# Side-chain replacements in a minibinder against an SRPBCC family protein

Target, an SRPBCC family protein from Bacteroidales: MATFESTVKTITSNEEQVYGTLSDLRNLEQSKHMVPGNTIQDIEFYEDKCHFTVNPIGKIDLSIVDKQPYKLIKLGADNAPIDFHVNIHLNKASDNQTNLHVNAHADIPPMVKMMFGGRMQQFVDQFAEALAGINYK

Starting binder, 80 residues: QQQQQEEAIEFVMELLEEEIDFLEEVRNEDDDDEEEEEEEEFKQMIAAFLEIMAAGFVLILLIVAYAQQQKKKKKKKKDN

All structures and binding changes described here were predicted by computation, and none was observed experimentally.

Design 1. Ala55→Ile and Gln70→Val were made in the starting binder's second helix. Ala55 had rested on target strand residues Ile60 and Leu62, and Gln70 had hydrogen-bonded to the backbone of target Asn135. Once both were introduced, the binder was predicted to bind far more weakly, and the starting sequence remained the incumbent. Ile55 reached no new partners, Val70 only grazed Asn135, and binder Arg27 lost its hydrogen bond to the backbone of target Ile57. Crowding at position 55, the missing hydrogen bonds, or both may have been responsible.

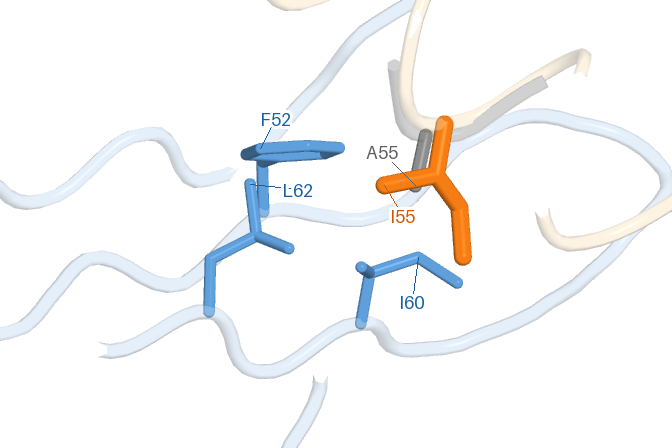
Ala55→Ile beside target Phe52, Ile60 and Leu62, with the old side chain gray, the new one orange and target residues blue. Here and below, any dashes link polar atoms that lie close in one sampled model; the text follows the consensus of the predictions, so the two can differ.

Design 2. The binder received Glu19→Thr, Phe57→Tyr and Lys72→Ile. Glu19, in the first helix, had formed a salt bridge with target Arg119, Phe57 had packed against target Arg119 and Phe123, and Lys72 had lacked a stable partner. Computationally, this design bound favorably compared with the incumbent and succeeded it, carrying all three replacements forward. Tyr57 stayed on Phe123, Thr19 made no lasting contact, and Ile72 brushed target Met34. The salt bridge was evidently dispensable, but the contacts did not explain the gain.

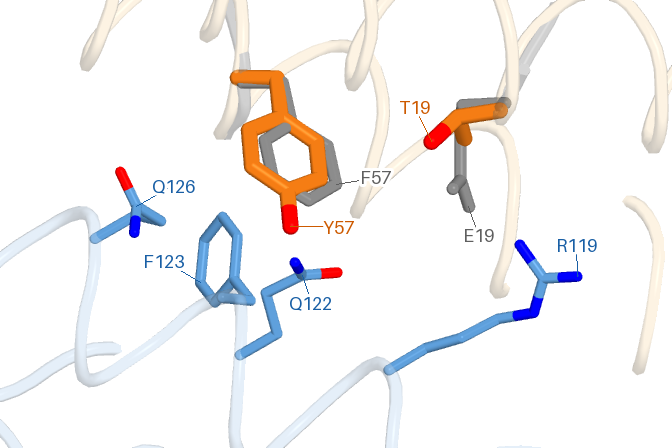
Phe57→Tyr and Glu19→Thr with target Arg119, Gln122, Phe123 and Gln126.

Design 3. Phe22→Tyr, Tyr57→Leu and Ala67→Met were combined. Binder Phe22 had contacted target Phe116 and Arg119, Tyr57 target Phe123, and Ala67 target Gly133 and Ile134. Introducing the three was predicted to lower binding sharply, and they were discarded. Tyr22 kept only Phe116, Leu57 scarcely reached Phe123, and Met67 extended to target Ala130 while binder Val64 lost that contact. Giving up the ring at position 57 was a plausible cause, although the other replacements could have contributed.

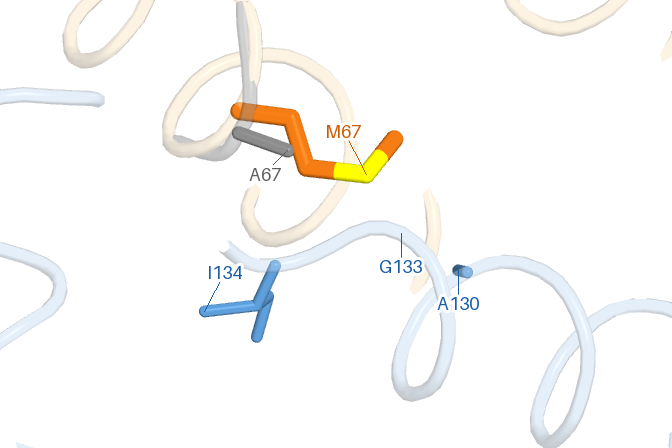
Ala67→Met with target Ala130, Gly133 and Ile134.

Design 4. Tyr57→Thr and Leu61→Lys replaced the binder residues lying against target Phe123 and Val35, respectively. The variant's predicted engagement with the target faded greatly, and the incumbent stood. Thr57 hardly touched Phe123, while Lys61 lay along target Val35 and Pro36. The design probably suffered from a side chain too short to cover Phe123, a charge beside a nonpolar loop, or both.

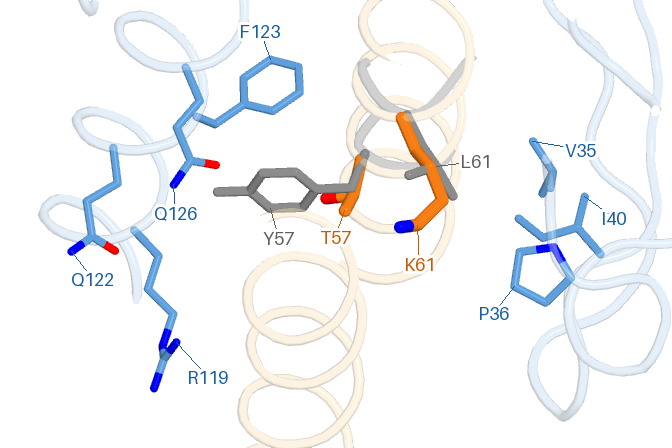
Leu61→Lys and Tyr57→Thr with target Val35, Pro36, Ile40 and Phe123.

Design 5. The replacements were Glu24→Trp, Ile46→Phe and Leu59→Ile. Binder Glu24 had touched target Pro56, Ile46 target Met115 and Phe116, and Leu59 target Leu62 and Phe127. With these in place, the modelled binder was neither tighter nor weaker, and the incumbent was kept. Each new residue retained its predecessor's partners, and Phe46 added target Val112. These sites appeared to accept other hydrophobic shapes without rewarding extra bulk.

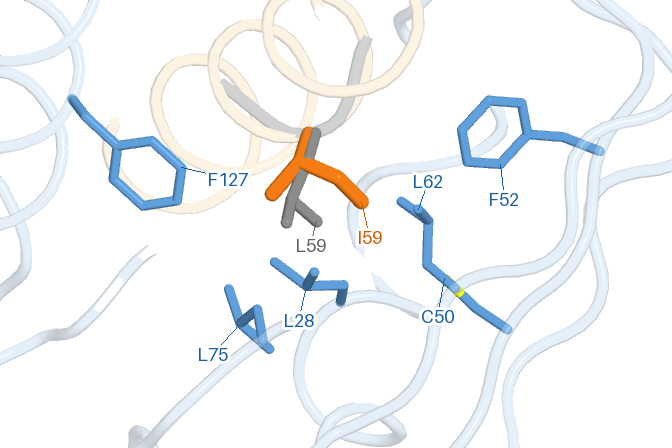
Leu59→Ile among target Phe52, Leu62, Leu75 and Phe127.

Design 6. Met13→Tyr, Ala65→Phe and Ala67→Tyr placed three new rings on the binder. Met13 had contacted target Pro36 and Thr39, Ala65 target Met34, and Ala67 target Gly133 and Ile134. In the computation, this design bound unfavorably compared with the incumbent and was dropped. Tyr13 lost Thr39, Tyr67 found no new partner, and Phe65 reached target Val35, which binder Leu61 no longer touched. Rings in place of alanines may have disturbed the seating of the second helix.

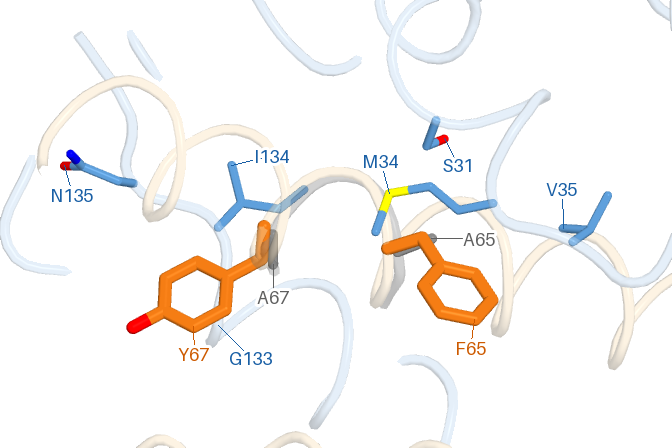
Ala67→Tyr and Ala65→Phe with target Met34, Val35, Gly133 and Ile134.

Design 7. Ala65→Glu and Lys71→Glu were made late in the binder's second helix, where Ala65 had met target Met34 and Lys71 had skimmed target Gly133. Introducing them was predicted to leave binding intact, and the incumbent was unchanged. Glu65 still lay against Met34, whereas Glu71 had no steady partner. Both positions were probably exposed enough for a carboxylate to remain solvated.

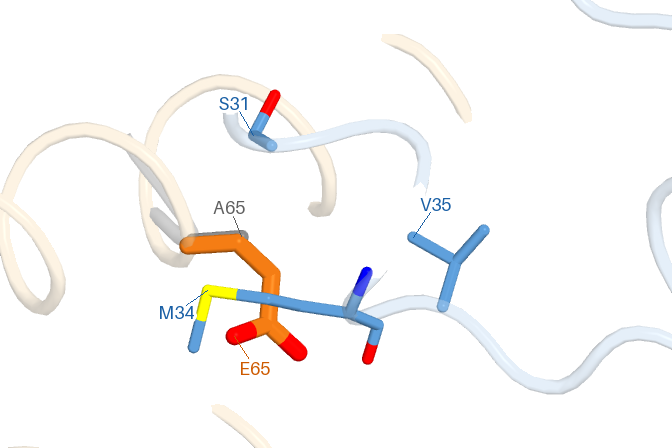
Ala65→Glu with target Ser31, Met34 and Val35.

Design 8. Phe49→Leu and Ile52→Ala shrank two side chains on the same face of the binder's second helix. Phe49 had packed against target Phe84, Ile108, Phe116 and Met120, and Ile52 against target Ala80 and Phe84. The variant's predicted engagement intensified, and it became the incumbent with both replacements. Leu49 settled against target Ile82, Phe84 and Phe116, Ala52 kept Phe84, and binder Ile46 gained target Val112. Smaller residues may have fitted this hydrophobic patch with less strain, though neither was tested alone.

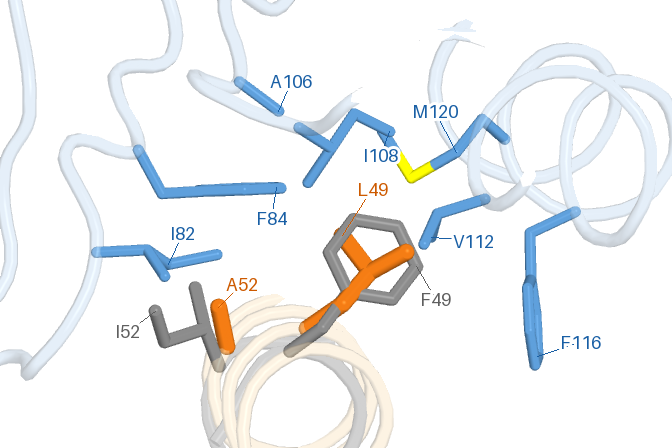
Phe49→Leu and Ile52→Ala with target Ile82, Phe84, Ile108, Phe116 and Met120.

Design 9. Ala65→Ser was paired with Tyr66→Phe. Binder Ala65 had touched target Met34, and Tyr66 target Asn27, Leu28 and Ile134. After these replacements, the binder was expected to hold the target about as tightly as before, and neither was retained. Ser65 remained on Met34, and Phe66 kept Leu28 and Ile134 but not Asn27. The ring at position 66 seemed to suffice without its hydroxyl.

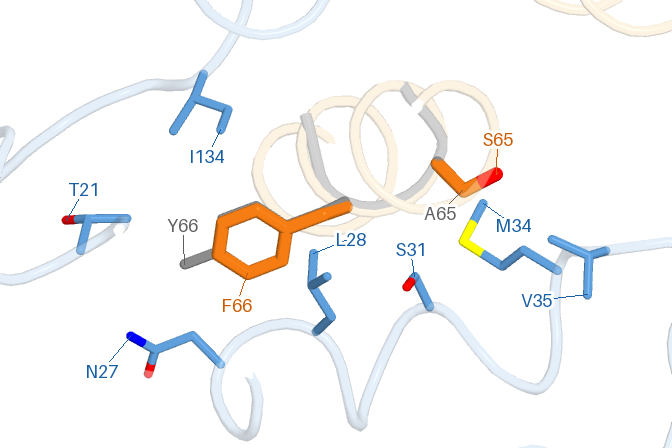
Tyr66→Phe and Ala65→Ser with target Asn27, Leu28, Met34 and Ile134.

Design 10. The binder received Ala8→Arg, at a position without a stable target contact, and Gln69→His, at one touching target Met34. Its computed binding was comparable to that of the incumbent, which was kept. Arg8 only grazed target Glu129. His69 spread over target Gln30, Ser31 and Met34, and the backbone hydrogen bond to Ser31 passed from binder Leu62 to Tyr66, while binder Lys73 lost its bond to Gln30. Gains and losses along this polar edge may have cancelled.

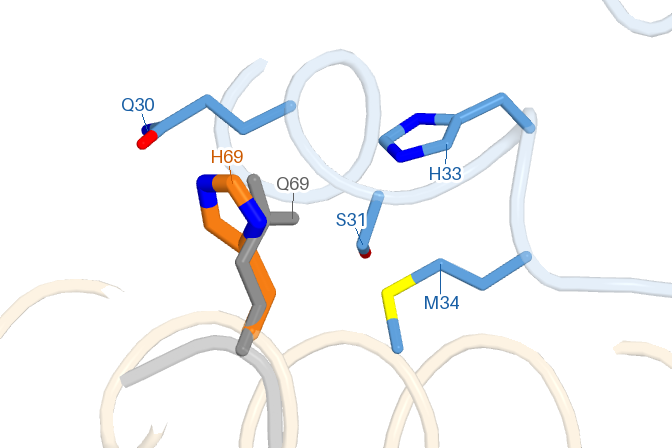
Gln69→His with target Gln30, Ser31, His33 and Met34.

Design 11. Leu62→Ile was combined with Tyr66→Phe. Binder Leu62 had packed against target Val35 and Phe45, with a backbone hydrogen bond to target Ser31, and Tyr66 had contacted target Asn27, Leu28 and Ile134. The pair was predicted to leave binding much as it was and was not adopted. Ile62 preserved the hydrogen bond and Phe45 but exchanged Val35 for target Leu28 and Ile43. Phe66 exchanged Asn27 for target Gln30 and Ser31. This nonpolar region apparently accommodated either isomer at position 62.

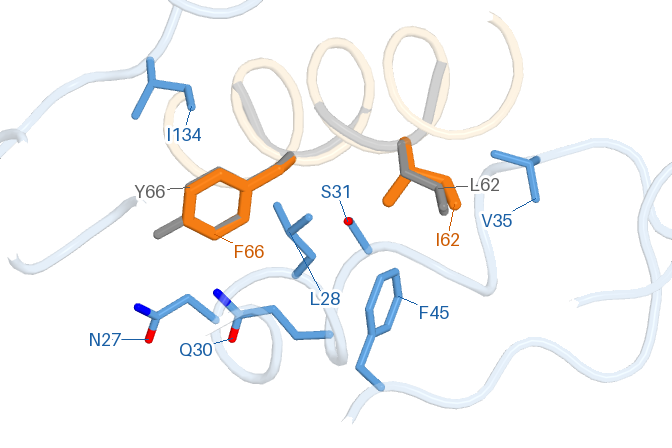
Leu62→Ile and Tyr66→Phe with target Leu28, Ser31, Val35, Phe45 and Ile134.

Design 12. Ile20→Tyr and Tyr57→Val altered both binder helices. Ile20 had rested on target Val54 and Ile57, and Tyr57 on target Phe123. Engagement with the target faded in the model, and the incumbent stood. Tyr20 left both aliphatic partners for target Pro56, Val57 still touched Phe123, and binder Phe22 lost target Phe116. As in designs 3 and 4, removing the ring at position 57 accompanied weaker predicted binding, although a poor fit of Tyr20 could also have mattered.

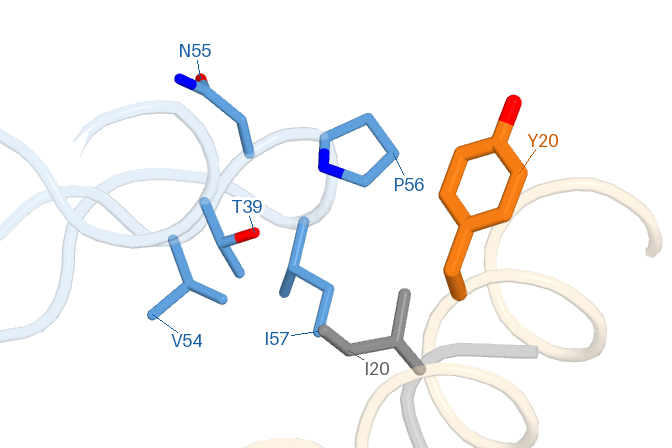
Ile20→Tyr with target Val54, Asn55, Pro56 and Ile57.

Design 13. Met45→Val and Ala48→Gly shortened binder residues facing target loops, Met45 at Pro109 and Ala48 at Pro81 and Ile82. Once they were introduced, predicted binding was neither stronger nor weaker, and the incumbent remained. Val45 shifted to target Ile108, and Gly48 made only glancing contact with Pro81 and Ile82. The original loop contacts probably contributed little.

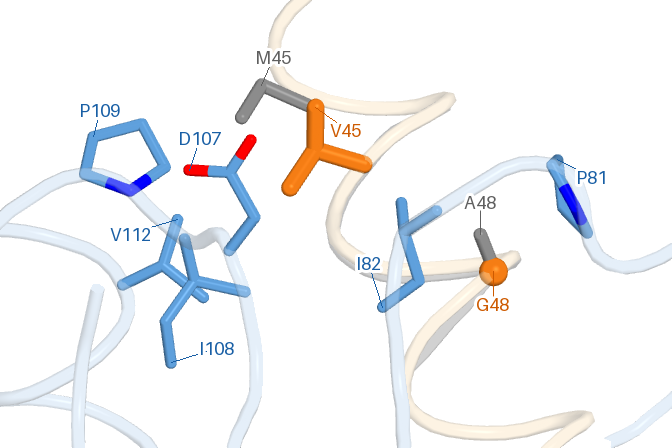
Met45→Val and Ala48→Gly with target Pro81, Ile82, Ile108 and Pro109.

Design 14. Leu23→His accompanied Tyr66→Phe. Binder Leu23 had lain against target Ile57, and Tyr66 against target Asn27, Leu28 and Ile134. Computationally, this design bound comparably to the incumbent and did not displace it. Both new residues kept the same partners, and binder Glu18 formed a salt bridge with target Arg119. Position 23 seemed to tolerate a more polar side chain, and the salt bridge brought no evident net benefit.

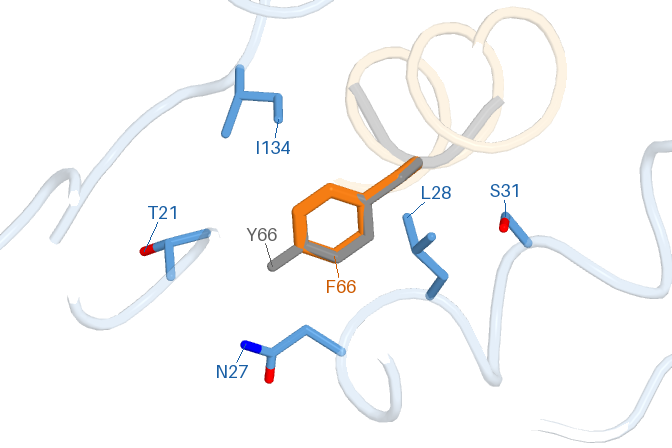
Tyr66→Phe with target Asn27, Leu28, Ser31 and Ile134.

Design 15. The replacements were Phe42→Lys and Val64→Trp. Binder Phe42 had covered target Met111, Val112 and Met115, and Val64 had touched target Ala130. Introducing them left predicted binding essentially intact, and the incumbent was retained. Lys42 kept only Met111, whereas Trp64 spanned target Glu129 and Ala130. Either both sites were peripheral, or a loss at one offset a gain at the other.

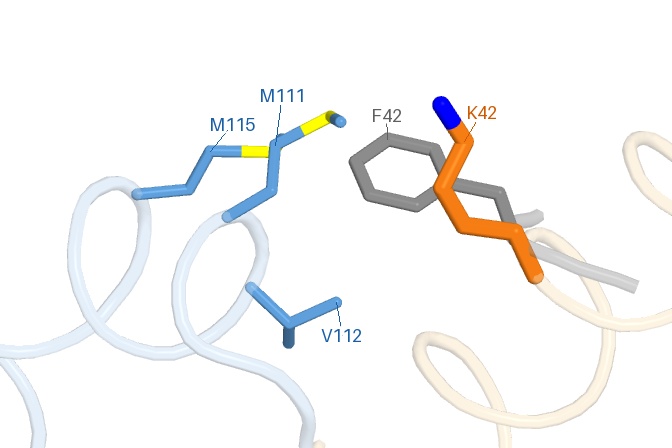
Phe42→Lys with target Met111, Val112 and Met115.

Design 16. Leu49→Tyr, Met53→Tyr and Ala65→Phe were made in the binder's second helix. Leu49 had contacted target Ile82, Phe84 and Phe116, Met53 target Arg119 and Met120, and Ala65 target Met34. The variant's computed engagement fell steeply, and it was discarded. Tyr49 left Phe84 and Phe116 for target Ile108 and Val112 and hydrogen-bonded to the backbone of target Asp107. Tyr53 bonded to the backbone of Phe116, and Phe65 again reached target Val35. The new bonds probably could not compensate for crowding in the hydrophobic patch, though Phe65, shared with design 6, may also have been costly.

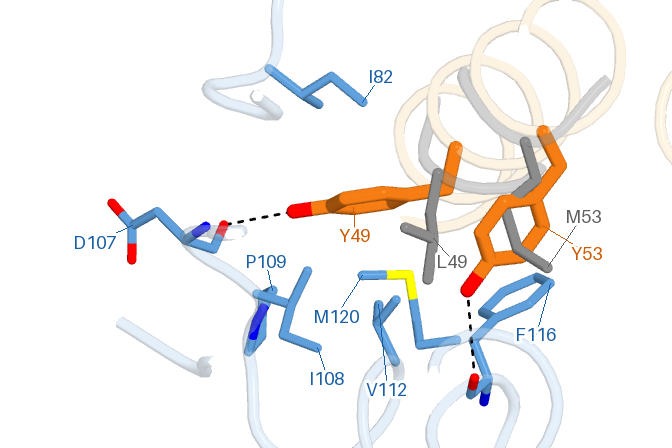
Leu49→Tyr and Met53→Tyr with target Ile82, Asp107, Ile108, Phe116 and Met120.

Design 17. The binder received Glu51→Leu, Val64→Leu and Ala65→Ser, at positions touching target Ile57, Ala130 and Met34, respectively. With all three present, it was predicted to be neither a tighter nor a weaker binder, and the incumbent stood. Leu51 added target Ile60, Leu64 stayed on Ala130, and Ser65 added target Ser31, while binder Leu61 lost target Val35. Extra nonpolar surface at these probably marginal sites seemed to offer little.

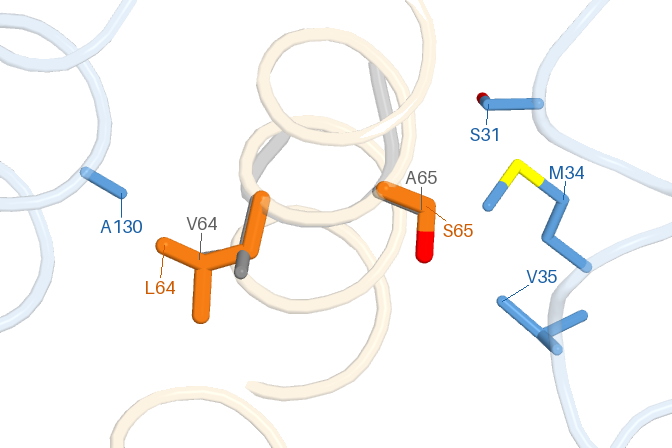
Ala65→Ser and Val64→Leu with target Ser31, Met34, Val35 and Ala130.

Design 8 was the best overall. It carried Glu19→Thr, Phe49→Leu, Ile52→Ala, Phe57→Tyr and Lys72→Ile, had a confidently modelled interface, and was predicted to bind better than the starting binder.

Final binder: QQQQQEEAIEFVMELLEETIDFLEEVRNEDDDDEEEEEEEEFKQMIAALLEAMAAGYVLILLIVAYAQQQKIKKKKKKDN

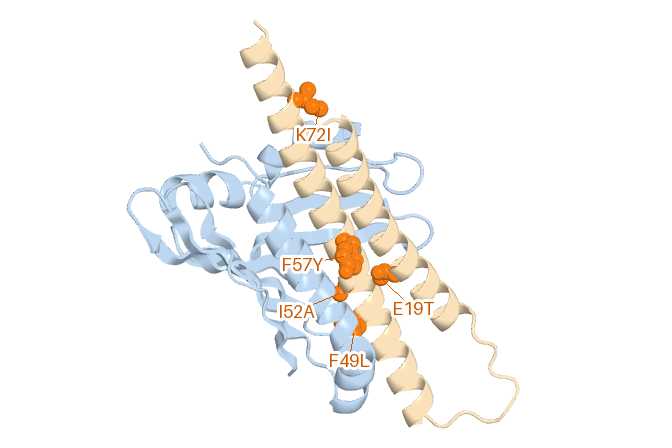
The final complex, with the target pale blue, the binder pale orange and side chains that differ from the start as orange spheres.

The predictions favored a largely hydrophobic second helix, fitted closely to the target, although every design combined replacements and single-position preferences remained inferences. At the center, they favored Leu49 with Ala52 against target Ile82, Phe84 and Phe116, and an aromatic residue at binder position 57 against target Phe123. The best design also kept aliphatic residues at binder positions 58 to 63, facing target residues including Val35, Phe45, Phe52 and Phe127, along with Met53 against target Met120 and Ile20 against target Val54 and Ile57. Binder Ala55 and Ala67 stayed small, Gln70 and Arg27 hydrogen-bonded to the target backbone, and either Tyr or Phe served at position 66. Binder positions 23, 24, 42, 45, 46, 48, 51, 64, 69 and 71 tolerated the changes tried, and position 65 accepted Ser or Glu.

The predictions disfavored designs with a nonaromatic residue at binder position 57, tyrosines at 49 and 53, Phe at 65, or larger side chains at 55 or 67. Lys61, Tyr20 and Val70 each appeared only in a design predicted to be weaker. Added bulk or new hydrogen bonds did not by themselves ensure better predicted binding.